Substitutions in a minibinder against a leucine-rich protein from Solibacillus

The surface that our binder covers on its target, a leucine-rich protein from Solibacillus, is formed mainly by two helices and the loops beside them. The helices present aromatic and aliphatic side chains, and charged residues, mostly acidic, lie around the edge. The binder is a helical minibinder of 93 residues. Every structure here is a computed model, and every effect on binding is predicted from such models, not measured.

Target sequence: MQLAQLFPSLKRHSTYPITHNSATTIFFDSAGACWYEIAKSEITERDALMLKHFYQECSEQMDPWLLLLTQGVVPKPTNYSPIRILQYYITNGAGQLKYAIELFFMNDAYLLEAAPHTFWIILFKDYTREELEGFMAILENDFYLHGQLFIGQLLPVSEMLHHSFLTEQKIFQSIFERQHQTIYTFSESFLTLLPLHLTMPLQQYLQHTLFNSLNDEMITTITALFSHNGNMSSAAKELHIHRNTLLYRTQRYFEDTTLDLKRSDDLLLANLAALLYKLTKYPL

Starting binder: MKLTKEELRREARKLAREGIEGPDEDKLEAGMFGLILIHFAERDEEAREEFLEIVEDLLEGKISLEEAKRRAYEVREKYAKKKGRSSRFFRRR

Co-folded model of the target and the binder:
Amino acid sequence: MQLAQLFPSLKRHSTYPITHNSATTIFFDSAGACWYEIAKSEITERDALMLKHFYQECSEQMDPWLLLLTQGVVPKPTNYSPIRILQYYITNGAGQLKYAIELFFMNDAYLLEAAPHTFWIILFKDYTREELEGFMAILENDFYLHGQLFIGQLLPVSEMLHHSFLTEQKIFQSIFERQHQTIYTFSESFLTLLPLHLTMPLQQYLQHTLFNSLNDEMITTITALFSHNGNMSSAAKELHIHRNTLLYRTQRYFEDTTLDLKRSDDLLLANLAALLYKLTKYPL
Amino acid sequence: MKLTKEELRREARKLAREGIEGPDEDKLEAGMFGLILIHFAERDEEAREEFLEIVEDLLEGKISLEEAKRRAYEVREKYAKKKGRSSRFFRRR
């Protein structure tokens, strides 16, 4: 039987079409490993009974990966390695995004449309940040797709995964509202937002003791040192200053605060204070 | 290979534009995949020639998009294994 001859609206999908469309019904063909989307207007009650005899009728909530991410229902078989979840918010060009993701990631990813303009990409294979930056560059330069990507952590596939993913969704929403970057990582976003989650007494302590030593120059200095793991030469290069100038700035900061930016604990504390300063002086 | 990487890029872009303007989804997808494979070739010198051969065959019509996808996946897995990286969470049946 050729279903396309019986149902002219039929669309065949290699992945579950999670787009909410109340005008269509989805059927799963296990033999063909594909989904059929058919307009409800083309399906009589008799047609539906016949289709259910050969295929499994799907609701939006039958997608196993959607159930995992939203409800913690682990897909079978249950022997999955940890996954990484990308959250992609697209401002234009959503129609081409599905093709680009399927072609770039091939069999190593699964695309879910969580909402208009919001896509979740489950990665079954590790990718470096540089590889994902390359993906974003292709989307922008060759396909004119503009959006923002959040790179989650590796998450064990378990009944608890949806709690971890919910946290990642909240982090992305918070950082998206505060910054304008193309790519966000979990670790960078977590650290940027961390000062807001300190108790008020701790925030006030940092304000009282460390803010007087901060200005735009010192903030950029501390930020550069932190991003270079305390390496003076590479931080000075990023700042476009001589190493001796950077050393002088760190010595002045020590004189003002007794924090030694060559020590990891002191540099971390200085960076947290600098982040809090920026969030309280330059709110979105 | 008869064409350089940059000639292949121009042909893939042309094909993708024809797919947009037509519209013609088959042309769009083939052009897009050609550009993606060229990107893979730029990032992996060891696999470069194998990816570019797939692009040339695809753009010349010698292979279908599905065959190009299959060959590209094999190339990526081959060189991931040489680098000690493999899909650690892919469990299919």

The binder's helix 2 lies across the target's Tyr99, Leu103, Phe104, Ile138 and Phe143, while its helix 4 meets the target loop from Met106 to Asp108. Each mutant of the binder is made from, and compared with, the best design so far, which we call the incumbent.

1. F90Y adds a hydroxyl to Phe90, which sits in the binder's C-terminal loop and has no lasting contact with the target. Applied to the incumbent, it is predicted to be binding-neutral. Tyr90 only grazes the target's Ser81 and Phe124, probably too lightly to matter, and the starting design stays.

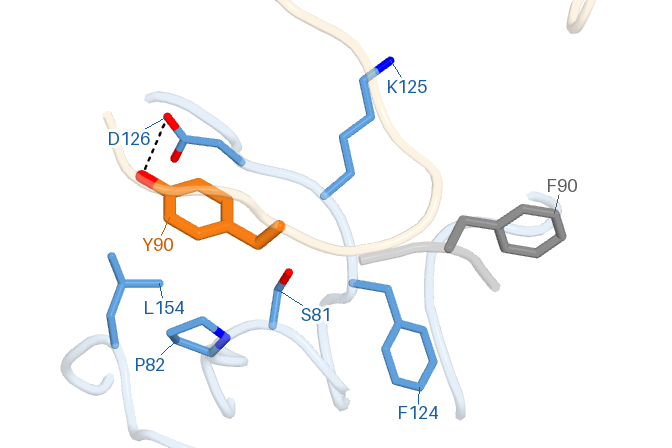
F90Y, with the old side chain in gray, the new one in orange, and target residues, including Ser81, Phe124 and Asp126, in blue. Only one of the repeated predictions is pictured each time, with dashes for its possible hydrogen bonds; the text follows the consensus of the predictions, so the two can differ.

2. L35E puts a carboxylate on helix 2, where Leu35 rests against the target's Asp142. It yields a binder predicted to grip far less firmly than the incumbent. The mutant cannot be placed reliably on the target, so we have no new contacts to read. Loss of leucine's close fit is a likely cause, perhaps made worse by repulsion from Asp142.

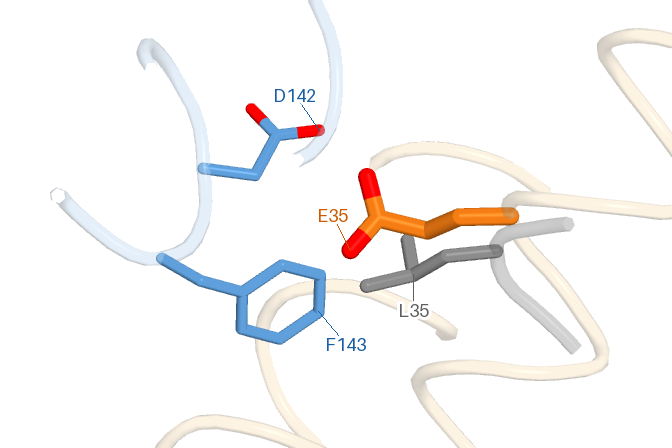
L35E beside the target's Asp142 and Phe143.

3. F40I replaces the helix 2 ring that leans on the target's Phe104. This mutant's affinity is estimated to be far lower than the incumbent's, and no dependable binding pose emerges. Isoleucine is hydrophobic too, which suggests that the position needs the reach or flat face of a ring.

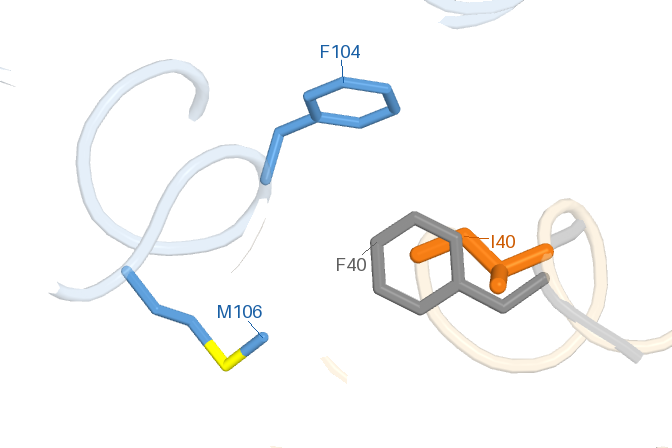
F40I with the target's Phe104 and Met106.

4. I36W enlarges Ile36, which touches the target's Leu103 and Phe104 from the middle of helix 2. In the model, the substitution strongly disfavors binding and leaves the binder's placement uncertain. The fused rings of tryptophan may be more than this hydrophobic site can hold.

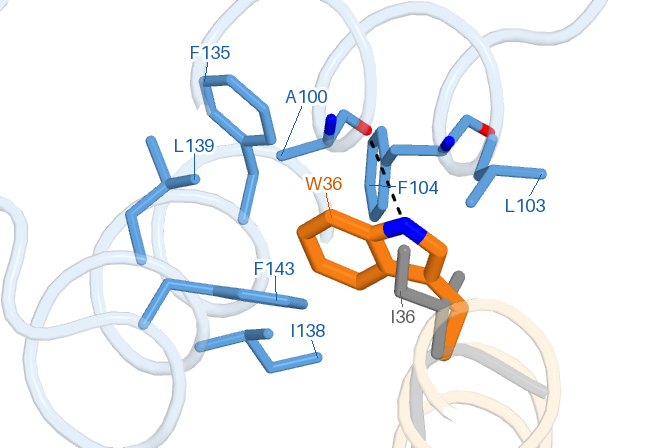
I36W among the target's Leu103, Phe104, Phe135 and Ile138.

5. F33Y+S87G changes Phe33 of helix 2, which lies against the target's Leu103 and Met106, and Ser87 of the terminal loop, which brushes the target's Asp108 and Phe124. The pair yields a binder expected to hold less firmly than the incumbent, with no trustworthy pose. A hydroxyl may be costly among nonpolar neighbors, or glycine may loosen the loop; we cannot separate the two.

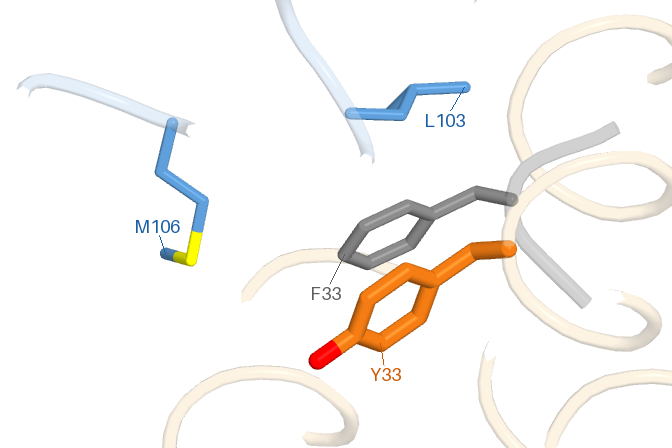
F33Y next to the target's Leu103 and Met106.

6. R92Y exchanges a positive charge for an aromatic ring near the binder's C terminus, where Arg92 makes no consistent target contact. The mutant's affinity is estimated to be higher than the incumbent's, and it becomes the new incumbent. Tyr92 finds no steady partner in this model either, so the contacts do not explain the gain.

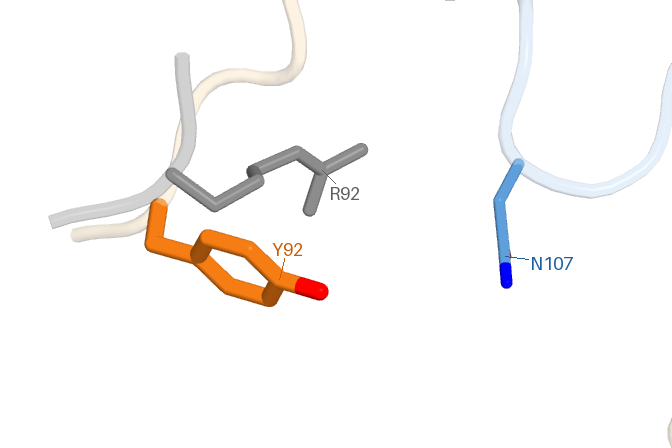
R92Y with the target's Asn107.

7. F40V+L65Y shrinks Phe40, the helix 2 partner of the target's Phe104, and enlarges Leu65 of helix 4, which just reaches the target's Leu103. Together they are predicted to disfavor binding strongly, and the complex has no well-defined geometry. Losing the ring could suffice, as F40I suggests, though Tyr65 may contribute.

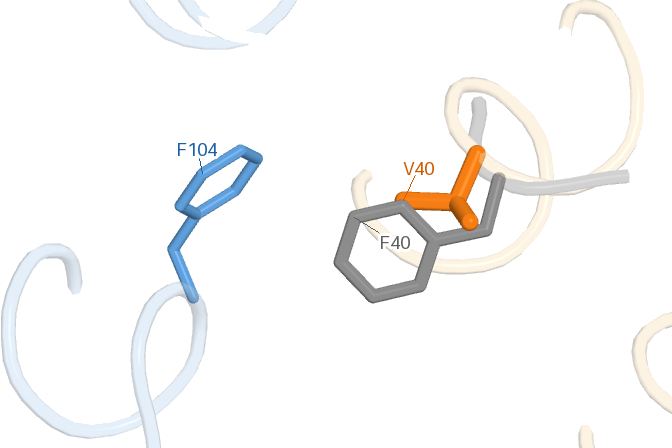
F40V facing the target's Phe104.

8. Y73R alters helix 4, where Tyr73 lies on the target's Met106 and Asn107 and hydrogen-bonds to its Asp108. The resulting binder is modelled to grip less firmly than the incumbent. Arg73 forms a salt bridge with Asp108 but comes near the target's positive Lys125. The binder's Arg76 meanwhile loses its own salt bridge to Asp108 and its hydrogen bond to the target's Tyr127. The new arginine seems to give up packing and compete with its neighbor, a cost that extra contacts from the binder's Phe89 do not repay.

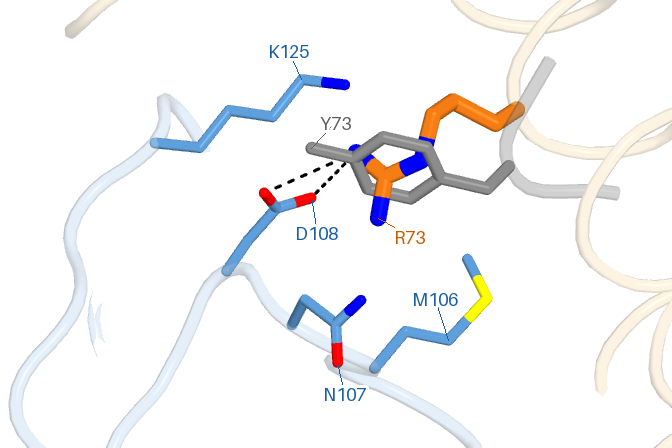
Y73R with the target's Met106, Asn107, Asp108 and Lys125.

9. L35M offers a flexible, unbranched side chain in place of Leu35 on helix 2, which in the incumbent touches the target's Asp142 and Phe143. Estimated affinity falls far below the incumbent's, and no reliable pose is found. Since uncharged methionine fares badly just as glutamate does, leucine's branched shape is probably what matters.

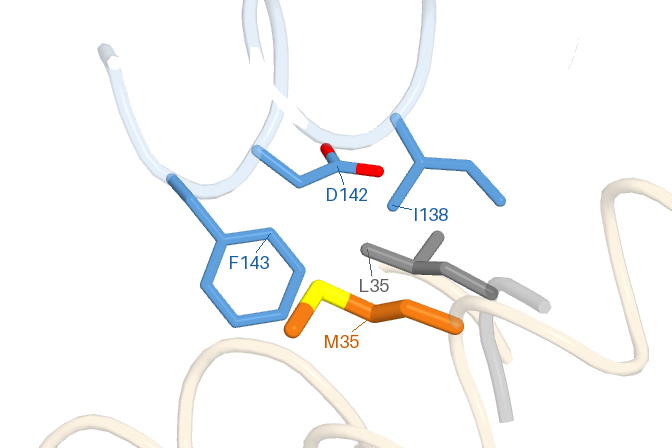
L35M near the target's Ile138, Asp142 and Phe143.

10. I36N places a small polar amide where Ile36 of helix 2 meets the target's Leu103 and Phe104. Applied to the incumbent, it is computed to disfavor binding sharply, and the binder settles in no convincing position. Asparagine would presumably have to shed water without finding hydrogen-bond partners. Taken with I36W, this suggests that the site selects for both nonpolar character and fit.

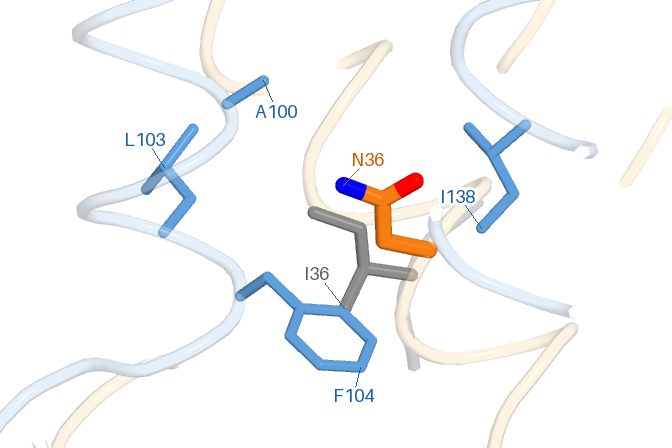
I36N with the target's Ala100, Leu103, Phe104 and Ile138.

11. F51Y adds a hydroxyl to Phe51 on helix 3, which has no regular contact with the target. It yields a binder predicted to grip more firmly than the incumbent, and it is carried forward. Tyr51 also stays off the target, but helix 4 gains contacts: its Ala72 meets the target's Met106, its Tyr73 rests on the target's Asp108, and its Arg76 hydrogen-bonds to the target backbone at Phe105. A salt bridge from the binder's Glu77 to the target's Lys125 is lost. The benefit may be indirect, through a small shift of helix 4.

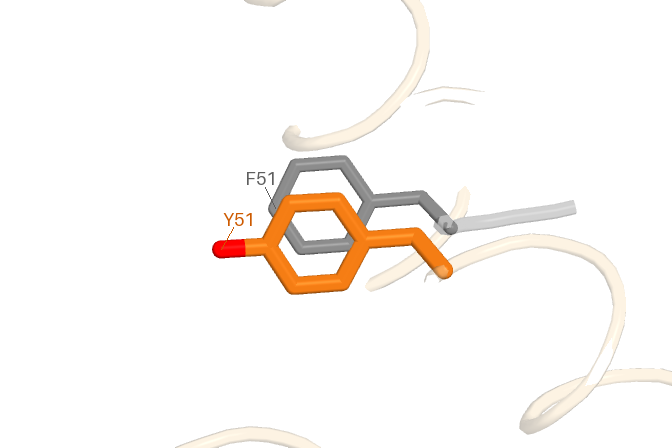
F51Y, with no target residue near enough to be drawn.

12. E29K reverses the charge of Glu29, a helix 2 residue lying against the target's Tyr99. The mutant's affinity is estimated to exceed the incumbent's, so it takes over. Lys29 keeps the Tyr99 contact, the binder's Glu77 regains its bridge to the target's Lys125, and the binder's Arg93 leaves the target's Asn79. Lysine's long chain and positive tip may suit an aromatic neighbor, although the contacts do not establish that.

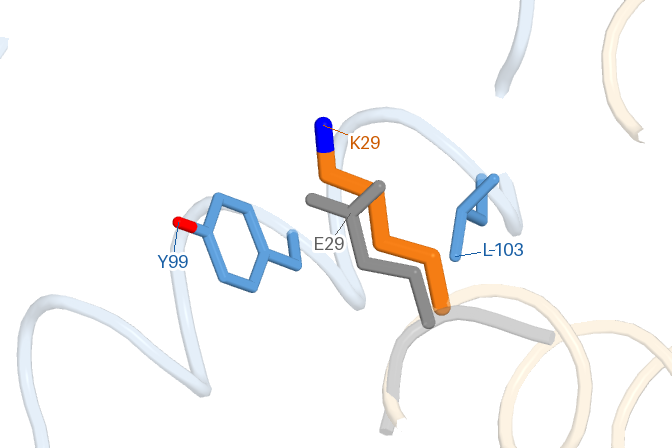
E29K beside the target's Tyr99 and Leu103.

13. L28F introduces a ring at Leu28 of helix 2, another neighbor of the target's Tyr99. The prediction is that it disfavors binding. Phe28 keeps Tyr99 and also reaches the target's Gln96 and Phe143, while the binder's Tyr73 loses its packing against the target's Asp108. The added bulk may nudge the binder out of position, so touching more residues need not help.

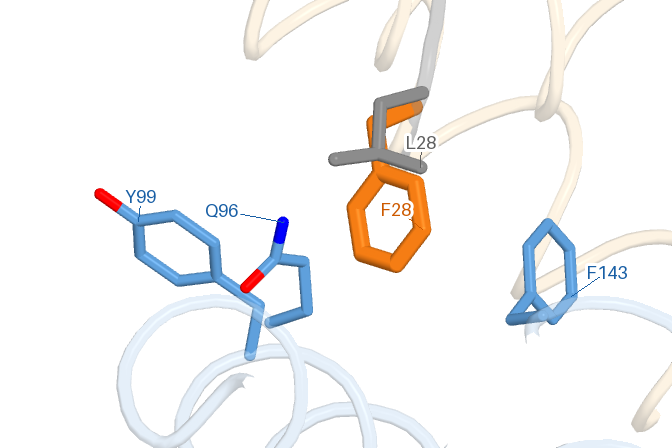
L28F with the target's Gln96, Tyr99 and Phe143.

14. H39Q substitutes an amide for the ring of His39, which sits on helix 2 over the target's Gly134 and Ile138. This binder is expected to grip about as firmly as the incumbent, which stays. Gln39 preserves that packing and hydrogen-bonds to the target backbone at Gly134 and Phe135, while the binder's Tyr73 loses the target's Asn107. The new bonds may do little more than replace bonds to water.

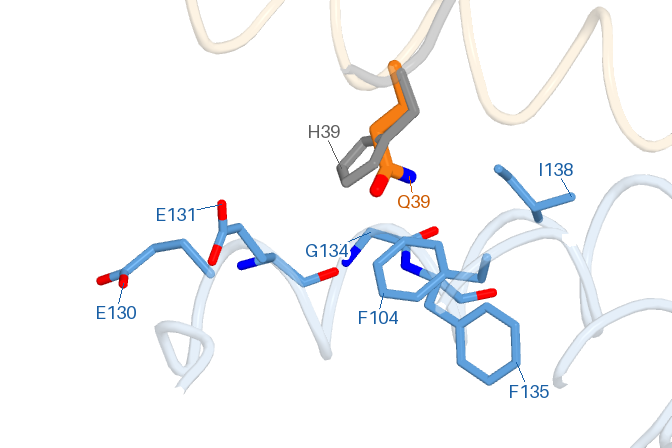
H39Q near the target's Glu131, Gly134, Phe135 and Ile138.

15. I36F+E77Q changes Ile36 of helix 2, now touching the target's Leu103, Phe104 and Ile138, and Glu77 of helix 4, which pairs with the target's Lys125 but lies near its like-charged Asp108. Affinity is estimated to be higher than the incumbent's, and both substitutions are kept. Phe36 retains the old partners and adds the target's Ala100 and Phe135, and the binder's Lys29, Leu35 and His39 gain packing as well. Gln77 has no persistent contact, so both the attraction and the repulsion disappear. A single ring may fill a hollow too tight for tryptophan, but neither substitution is tested alone and the credit cannot be assigned.

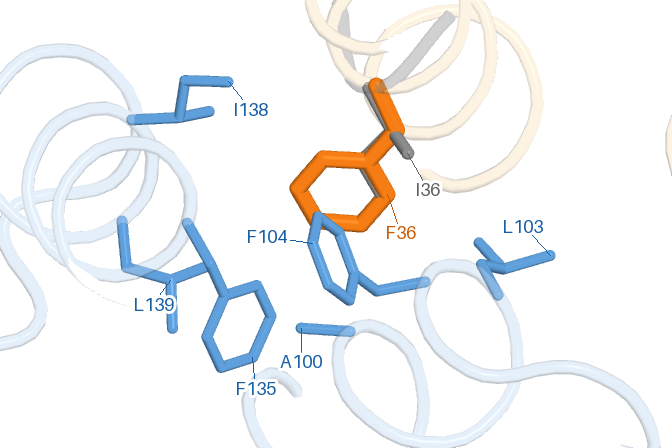
I36F among the target's Ala100, Leu103, Phe104, Phe135 and Ile138.

16. I20M lengthens Ile20 on helix 1, which contacts the target's Phe143. In the model it is binding-neutral, and it is not adopted. Met20 keeps the same partner; elsewhere the binder's Arg43 gains a salt bridge to the target's Glu130, and the binder's Leu28 loses the target's Tyr99. Either hydrophobic side chain appears adequate here.

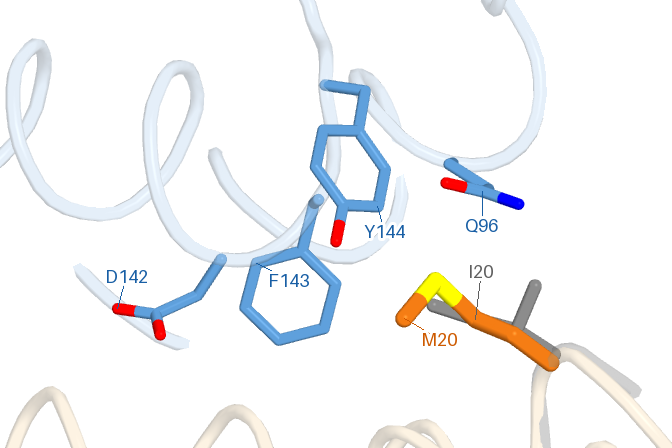
I20M with the target's Gln96, Asp142, Phe143 and Tyr144.

17. M32F puts a rigid ring on helix 2, where Met32 lies among the target's Tyr99, Ala100, Leu103 and Phe143. It yields a binder predicted to hold less firmly than the incumbent. Phe32 keeps Ala100 and Phe143 but trades Tyr99 and Leu103 for the target's Gln96 and Leu139, and the binder's Leu28 also loses Tyr99. Flexible methionine probably follows this surface better.

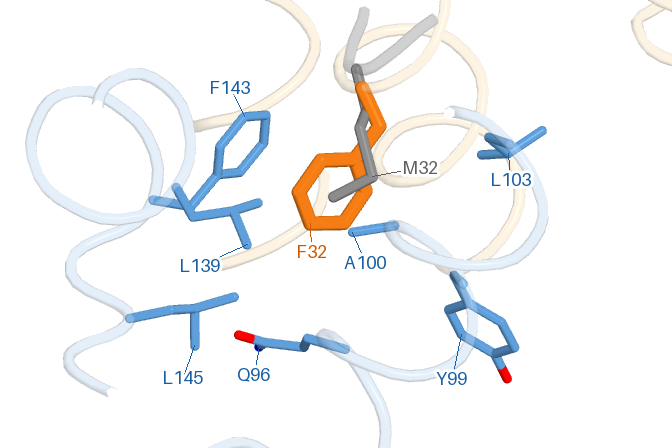
M32F amid the target's Gln96, Tyr99, Ala100, Leu103, Leu139 and Phe143.

The best design overall is mutant 15, which carries E29K+I36F+F51Y+E77Q+R92Y. It is predicted to bind far better than the starting design, and its interface is modelled with confidence.

Final binder: MKLTKEELRREARKLAREGIEGPDEDKLKAGMFGLFLIHFAERDEEAREEYLEIVEDLLEGKISLEEAKRRAYEVRQKYAKKKGRSSRFFRYR

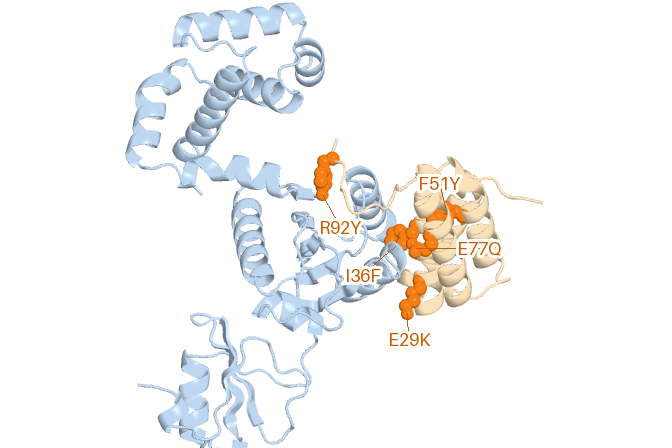
The final complex, with the target in pale blue, the binder in pale orange, and the side chains that differ from the start as orange spheres.

What does this target want from a binder? The predictions favor a closely fitted nonpolar face on helix 2. That means flexible Met32 among the target's Tyr99, Leu103 and Phe143, branched Leu35 against its Ile138, Asp142 and Phe143, and the ring of Phe40 on its Phe104. Binder position 36 suits isoleucine or, in the company of Gln77, phenylalanine. Beside this core, the models prefer lysine to glutamate at 29 and accept histidine or glutamine at 39, and isoleucine or methionine at 20.

On helix 4, they favor Tyr73 lying along the target's Met106 to Asp108 loop, with Arg76 free to bond to the target's backbone, Asp108 and Tyr127. They also favor tyrosine at binder positions 51 and 92, for less clear reasons, although in the final model Tyr92 does rest on the target's Ile151 and Thr185.

The predictions argue against glutamate or methionine at 35, tryptophan or asparagine at 36, a smaller aliphatic residue at 40, phenylalanine at 28 or 32, and arginine at 73. In the core of this interface, being hydrophobic appears not to be enough: each side chain also needs a shape that fits.